# Side-chain swaps in a nanobody against a MarR-type protein

The target is the HTH marR-type domain-containing protein from Mycoplasmopsis bovigenitalium.

Target sequence: MSQNLESSIRESLQNLVTSFDKKINKIVLENKITLSQFMVLEALYLQGDMCISQVRDLICSSVGTIPIIINNLEKANLIKRVCVPCDKRMSKLELTNEGWEVISRLLPINKSIIKNSFKNLSEDEKKQLLYLLNKIEIN

Starting nanobody, numbered sequentially along the chain: QVQLVESGGGLVQPGGRLRLSCAASGFRFRAVLMQWYRQSPGTERELVAAIDLLTGVTDYGDSVKGRFTISRDNAKTTVYLEMNSLKPEDTATYYCSALYLGTRYWGRGTQVTVSS

The predicted pose of the binder on its target:
């Protein structure tokens, strides 16, 4: 292939993301949730309670229907809506006890997949890779 | 929304020193490349220094190596530029910049004037 480096880098990044998603998707489906649902649970676990708009902002996936994902998680009793006392139109999402139990079990597995995938890179190489990725500007 | 606020500019004699600050807010992720650029009238903006907020990796423009130091305060999302051994050619408007999730943001700039 005589494609330029920029195109090759972009293709490699896409393939890596796809490979990560395939690995974690297998595990989350065995636990009867979707990857998109896992991402919502992870966001609430790591960042605390938040509004639907904040969840939408944090989840940059191509999922077009965040309200549907949230409704399905609520039906499964993994999250609940909590009304903000001074604004009844505003609600926050919280993990239930069952939701917390699910993400607490799955998150370490995802972290292990990620850690193992980078085991061939030194600490300095990982820092440099992240620095280089952060230099990319998309206009 | 992302906001960058520079401070610390001013007038200084050759050989003097200044410390610039850039207070940043609006980042939900810490994967941010913070940079200082400078621009004199009639020229393009020139990279002065960069620091990655997550890893601490730094880089410098050739004309300021050894004289300027970039640093960070992770708790406040603030970056600093220590400028030593200032020369008249360092006179410029200094801009804080953030490169965050592929998008570049700019502050309003702060003036540094080095003159005898």
């Amino acid at each position: 292939m005589s494609q330029n480096l920029e195109s090759s880098i972009r293709e490699s990044l896409q393939n890596l993301v796809t490979s990560f998603d395939k690995k974690i998707n297998k595990i989350v489906l065995e636990n009867k949730i979707t990857l998109s649902q896992f991402m919502v649970l992870e966001a609430l676990y790591l960042q605390g309670d938040m509004c639907i708009s904040q969840v939408r902002d944090l989840i940059c996936s191509s999922v077009g229907t965040i309200p549907i994902i949230i409704n399905n998680l609520e039906k499964a009793n993994l999250i609940k809506r909590v009304c903000v006392p001074c604004d009844k139109r505003m609600s926050k999402l919280e993990l239930t006890n069952e939701g917390w139990e699910v993400i607490s079990r799955l998150l370490p597995i995802n972290k292990s997949i990620i850690k193992n995938s980078f085991k061939n890179l030194s600490e300095d190489e990982k820092k440099q890779l992240l620095y280089l990725l952060n230099k990319i500007e998309i206009n | 929304q992302v906001q960058l606020v520079e401070s610390g500019g001013g007038l200084v004699q050759p050989g003097g020193r200044l410390r610039l600050s850039c207070a940043a807010s609006g980042f939900r992720f810490r994967a941010v490349l913070m940079q200082w650029y400078r621009q004199s009238p009639g020229t393009e903006r020139e990279l002065v220094a960069a620091i990655d907020l997550l890893t601490g990796v730094t880089d410098y423009g050739d004309s300021v190596k050894g004289r300027f130091t970039i640093s960070r305060d992770n708790a406040k999302t603030t970056v600093y530029l220590e400028m030593n051994s200032l020369k008249p050619e360092d006179t410029a408007t200094y801009y804080c910049s953030a490169l965050y999730l592929g998008t570049r943001y700019w502050g309003r700039g702060t003036q540094v004037t080095v003159s005898s």

All structures and outcomes here are computed predictions, not measurements of binding.

## Leu99Tyr + Gly102Asp

Both swaps fall in the binder's CDR3, where Leu99 rests against target Lys135 and Glu137, and Gly102 forms a backbone-to-backbone hydrogen bond with target Ile138.

Predicted affinity is much lower, so the starting design remains the running best. The variant has no reliable placement on the target. Tyrosine may be too bulky, or aspartate may be repelled by target Glu137.

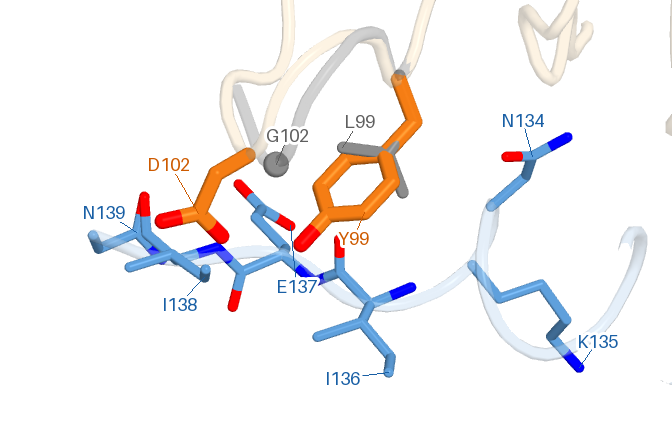
Leu99Tyr + Gly102Asp overlaid on the earlier pose near target Lys135, Glu137 and Ile138, with old side chains gray, new ones orange and target residues blue. In every panel, a dashed line is a polar contact in that particular model; the text follows the consensus of the predictions, so the two can differ.

## Leu33Ile + Val57Pro

In CDR1, Leu33 touches Tyr131, Asn134 and Lys135 on a target helix. Val57, in CDR2, meets the same tyrosine.

The pair gives far lower predicted affinity and is dropped. No trustworthy contacts emerge. Proline removes a backbone hydrogen-bond donor and could distort CDR2, while isoleucine branches closer to the backbone than leucine and may fit differently.

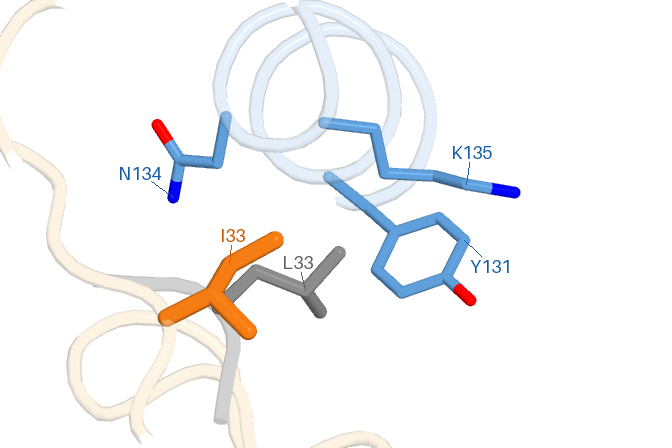
Leu33Ile beside target Tyr131, Asn134 and Lys135.

## Phe29Trp + Val32Ser + Asp59Tyr

CDR1's Phe29 lies against target Leu58, and Val32 grazes target Asn134. Asp59 of CDR2 just reaches target Tyr131.

Predicted affinity is much lower, and none of the swaps is kept. With the pose uncertain, contacts cannot show whether the larger rings or the polar serine are responsible.

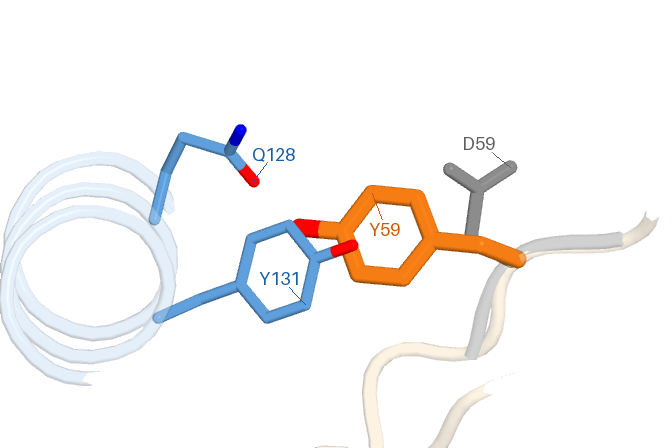
Asp59Tyr overlaid on the earlier pose near target Gln128 and Tyr131.

## Val32Phe + Leu99Ser + Arg104Lys

Binder Val32 sits at the edge of target Asn134. In CDR3, Leu99 covers target Lys135 and Glu137, and Arg104 forms a salt bridge with that glutamate.

This variant is discarded with far lower predicted affinity and no dependable pose. Serine gives up leucine's nonpolar surface, lysine keeps arginine's charge but changes its geometry, and phenylalanine adds bulk. Any of these could contribute.

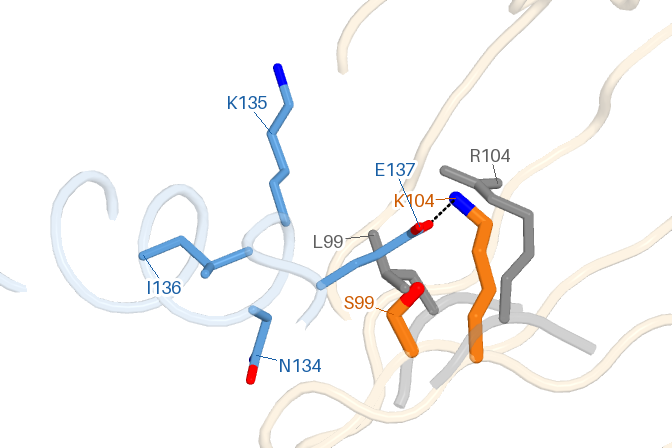
Leu99Ser + Arg104Lys near target Lys135 and Glu137.

## Arg28Tyr + Gly102Thr

Arg28 in CDR1 brushes target Gln47, Gln54 and Leu58. Binder Gly102 pairs with the backbone of target Ile138.

Predicted affinity is about the same, so the running best stands. Tyr28 contacts target Met50, hydrogen-bonds to target Gln54 and makes a backbone hydrogen bond to target Gln47. Thr102 keeps the backbone pairing and also leans on Ile138. Position 102 apparently has room for a side chain, although extra contacts do not guarantee a gain.

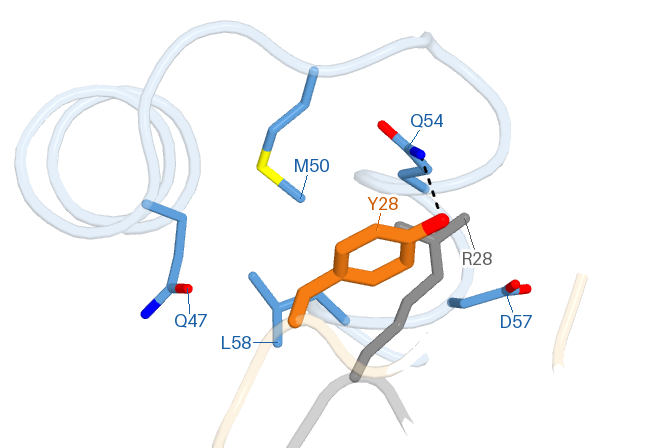
Arg28Tyr among target Gln47, Met50, Gln54 and Leu58.

## Leu33Thr + Thr55Ile + Leu99Phe

Binder Leu33 and Leu99 both touch target Lys135, while Thr55 in CDR2 meets target Lys127 and Leu130.

The result is much lower predicted affinity, and the swaps are dropped. The binder cannot be placed with confidence. Shrinking one leucine and enlarging the other may spoil the fit around Lys135, though Thr55Ile could also matter.

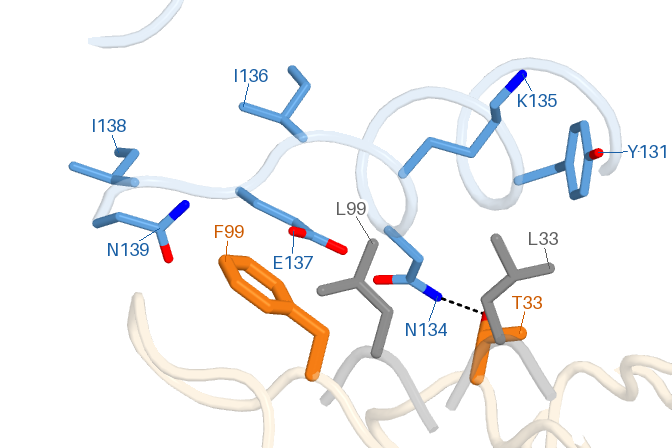
Leu33Thr + Leu99Phe near target Tyr131, Lys135 and Glu137.

## Leu33His + Leu54Met + Leu99Gln

Three binder leucines change. Leu33 contacts target Tyr131, Asn134 and Lys135, Leu54 in CDR2 contacts target Leu130, and Leu99 contacts target Lys135 and Glu137.

Predicted affinity is far lower, leaving the running best in place. No clear binding mode appears. Polar histidine and glutamine may be poor partners for a tyrosine ring and the hydrocarbon stem of a lysine.

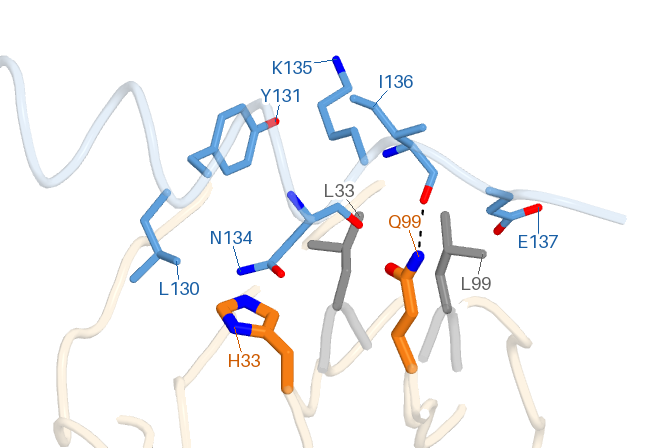
Leu33His + Leu99Gln near target Tyr131, Asn134, Lys135 and Glu137.

## Ala31Asn + Leu54Tyr + Asp59Val

Ala31 in CDR1 makes glancing contact with target Asn134, as binder Asp59 does with target Tyr131. Binder Leu54 rests on target Leu130.

Predicted affinity is essentially unchanged, and the variant is not adopted. It docks differently, with Asn31 skimming target Gln47, Tyr54 on target Leu46, and Val59 against target Lys127, Leu130 and Tyr131. One arrangement seems to be traded for another of similar quality.

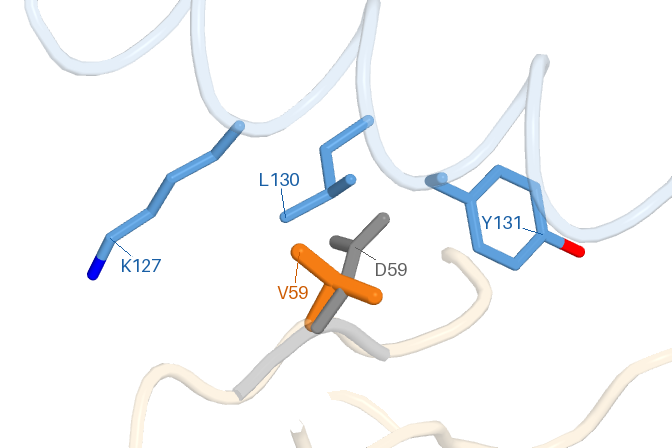
Asp59Val near target Lys127, Leu130 and Tyr131, with the old binder overlaid on the new pose.

## Thr55Trp + Leu99Phe

Aromatic rings replace binder Thr55, which touches target Lys127 and Leu130, and binder Leu99, which touches target Lys135 and Glu137.

Predicted affinity is much lower, and neither swap is kept. The pose is unresolved. Every variant that alters Leu99 has so far fared badly, suggesting a need for leucine's shape, but the large tryptophan could also crowd the helix.

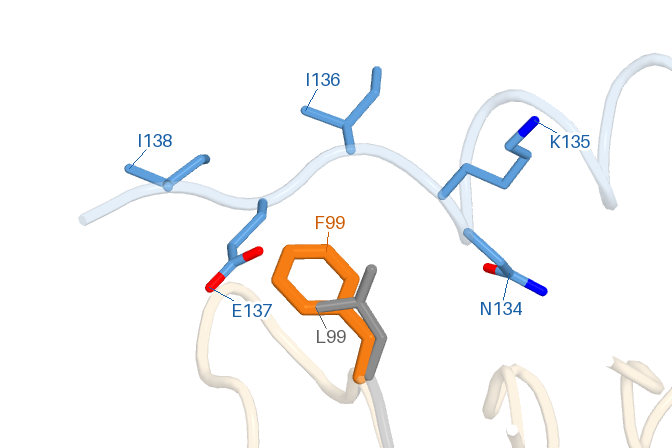
Leu99Phe overlaid on the earlier pose near target Lys135 and Glu137.

## Leu33Trp + Leu54Phe

These binder leucines face the same target helix, Leu33 at Tyr131, Asn134 and Lys135, and Leu54 at Leu130.

With both enlarged, predicted affinity is far lower, and the variant is set aside. It finds no convincing placement. Both replacements are hydrophobic, so excess size is a likelier problem than polarity.

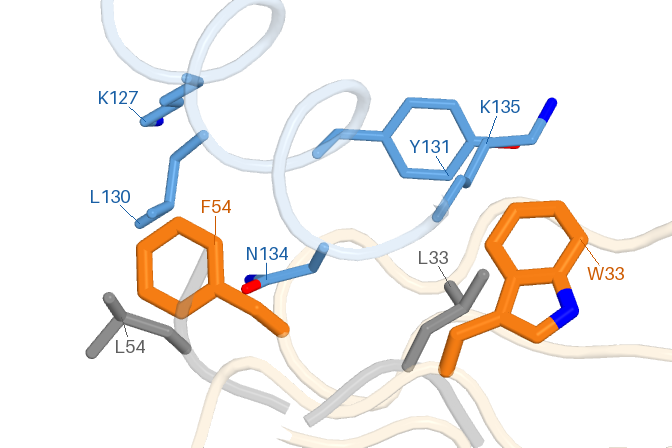
Leu33Trp + Leu54Phe beside target Leu130, Tyr131, Asn134 and Lys135.

## Leu101Arg + Gly102His

In CDR3, Leu101 has no persistent contact with the target, and Gly102 offers only its backbone hydrogen bond to target Ile138.

Predicted affinity is higher, and this variant becomes the running best. Arg101 hydrogen-bonds to the backbone of target Asp57 and Leu58, lying against both and against target Cys60. These residues sit near the end of a helix, where exposed carbonyl oxygens often welcome arginine. His102 retains the Ile138 bond, nestles against that residue and adds a hydrogen bond to the backbone of target Ile136.

Elsewhere, binder Asp59 gains a hydrogen bond to target Tyr131, while binder Leu54 and Thr55 ease away from target Leu130. The gain plausibly comes from CDR3 gripping two target segments, though each swap's share is unknown.

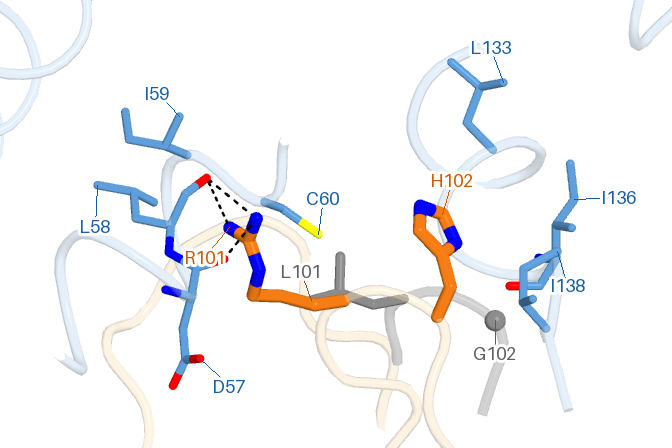
Leu101Arg + Gly102His with target Asp57, Leu58, Cys60, Ile136 and Ile138.

## Asp52Glu + Leu54Ile

In CDR2 of the running best, Asp52 hydrogen-bonds to target Asn134, and Leu54 now only skims target Leu130.

The pair yields higher predicted affinity, and both swaps are carried forward. Glu52 keeps the Asn134 bond and also reaches target Leu130 and Tyr131, while Ile54 restores close contact with Leu130. Better coverage of the helix seems to outweigh the loss of binder Asp59's hydrogen bond to Tyr131.

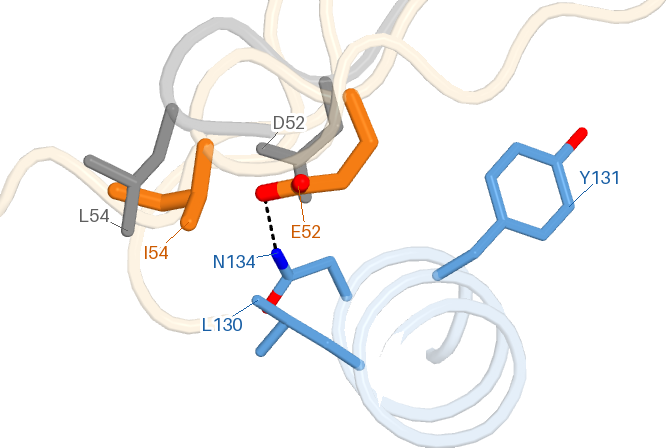
Asp52Glu + Leu54Ile beside target Leu130, Tyr131 and Asn134.

## Ala50Phe + Leu99Tyr

Ala50 in CDR2 lightly touches target Tyr131, and binder Leu99 still sits against target Lys135 and Glu137.

Predicted affinity is much lower than for the running best, which stays. No credible pose results. A ring may again fit poorly at position 99, or phenylalanine may collide with Tyr131.

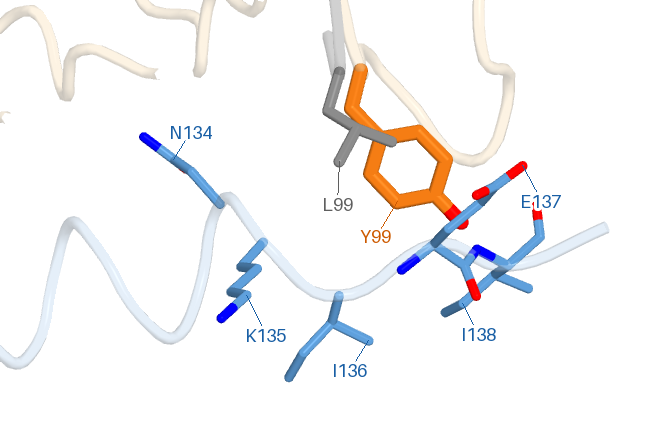
Leu99Tyr overlaid on the earlier pose near target Lys135 and Glu137.

## Leu33Ile + Glu52Ala

Binder Leu33 contacts target Tyr131, Asn134 and Lys135. Binder Glu52 lies along target Leu130 and Tyr131 and hydrogen-bonds to Asn134.

This variant has lower predicted affinity and is not kept. Ile33 retains leucine's partners, but Ala52 manages only faint contact with Tyr131, and binder Val57 loses its contact with target Lys127. Shortening residue 52 is the likelier cause, although it is not tested alone. Ile33's preserved contacts also hint that proline was the larger problem in Leu33Ile + Val57Pro.

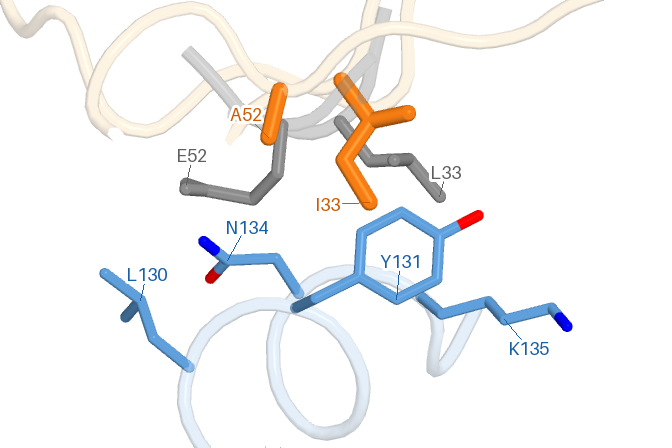
Leu33Ile + Glu52Ala beside target Leu130, Tyr131, Asn134 and Lys135.

## Ala31Phe + Val32Met + Leu99Phe

Binder Ala31 and Val32 both brush target Asn134, and Leu99 contacts target Lys135 and Glu137.

Predicted affinity is far lower, and the swaps are dropped. The pose is too uncertain to explain the loss, which matches that of every earlier variant lacking Leu99.

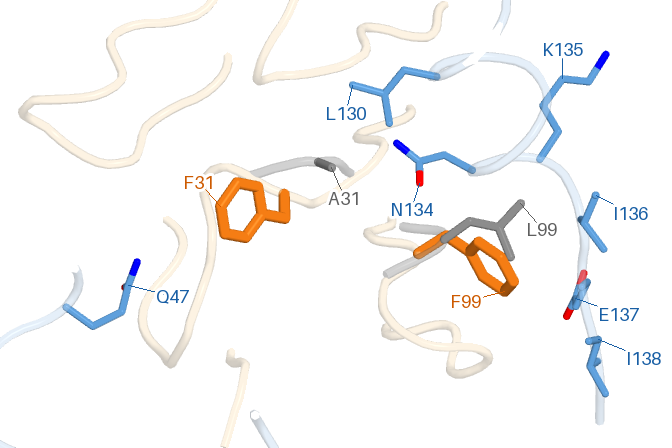
Ala31Phe + Leu99Phe near target Leu130, Asn134, Lys135 and Glu137.

## Arg30Gly + Ala31Ile + Glu52Leu

In CDR1, Arg30 has no lasting target contact, and Ala31 grazes target Leu130 and Asn134. Binder Glu52 touches target Leu130 and Tyr131 and hydrogen-bonds to Asn134.

Predicted affinity is higher, and all three swaps enter the running best. Ile31 presses against Leu130 and Asn134, Leu52 covers both plus Tyr131, and Gly30 has no regular partner. Nonpolar packing may compensate for the lost hydrogen bond. Taken with aspartate, glutamate and alanine, leucine suggests that covering the helix matters more than charge at position 52.

Binder Arg28 also gains a salt bridge with target Asp57, and binder Asp59 regains its bond to Tyr131. In exchange, binder Leu33, Ile54 and Thr55 lose close contact with target Asn134, Leu130 and Lys127, respectively.

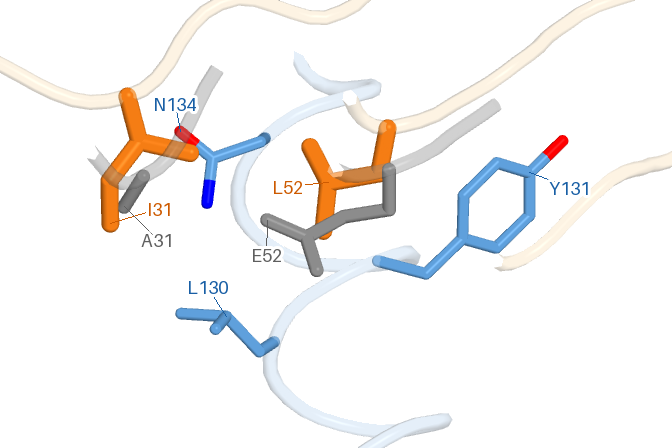
Ala31Ile + Glu52Leu beside target Leu130, Tyr131 and Asn134.

## Ala50Val + Arg101Ile

In the running best, Ala50 now sits against target Tyr131. Binder Arg101 hydrogen-bonds to the backbone of target Asp57 and Leu58.

Predicted affinity is lower, so neither swap is kept. Val50 still meets Tyr131, but Ile101 has no side-chain donor and scarcely reaches Asp57. The binder's Arg28 salt bridge and Asp59 hydrogen bond also disappear. Losing Arg101's bonds is the likeliest cause, though valine may contribute.

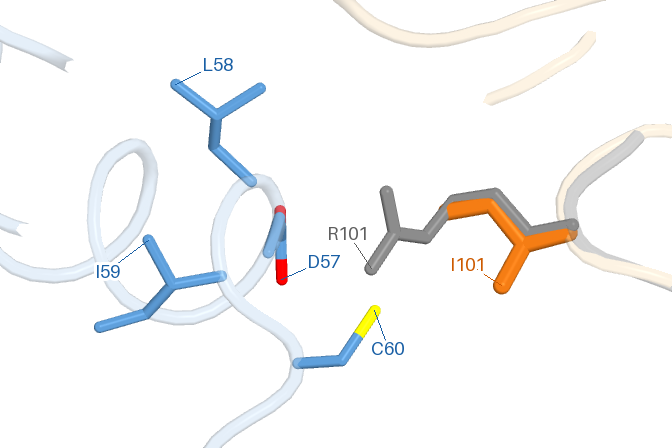
Arg101Ile near target Asp57, Leu58, Ile59 and Cys60.

## The final design

The overall best carries Arg30Gly + Ala31Ile + Asp52Leu + Leu54Ile + Leu101Arg + Gly102His. Its predicted affinity is much higher than the starting design's, and its interface is modelled with moderate confidence.

Final sequence: QVQLVESGGGLVQPGGRLRLSCAASGFRFGIVLMQWYRQSPGTERELVAAILLITGVTDYGDSVKGRFTISRDNAKTTVYLEMNSLKPEDTATYYCSALYRHTRYWGRGTQVTVSS

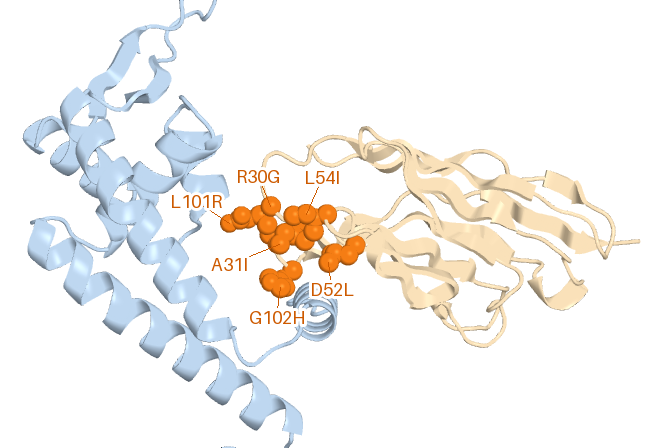
The final complex, with the target pale blue, the binder pale orange and side chains that differ from the start as orange spheres.

## What this target wants from a binder

Along the target helix bearing Leu130, Tyr131, Asn134 and Lys135, the predictions favor medium-sized aliphatic side chains: binder Ile31, Leu33, Leu52, Val57 and Leu99. Binder Phe29 adds contact with target Gln47, Gln54 and Leu58.

Around that patch, they favor polar partners. Binder Arg101 and His102 bond to the target backbone, Asp59 bonds to target Tyr131, and Arg28 and Arg104 pair with target Asp57 and Glu137.

They disfavor variants that replace Leu99, put polar or aromatic residues at binder position 33, place proline at 57, shrink 52 to alanine or exchange Arg101 for isoleucine. Because swaps always come in combination, each of these preferences is an inference.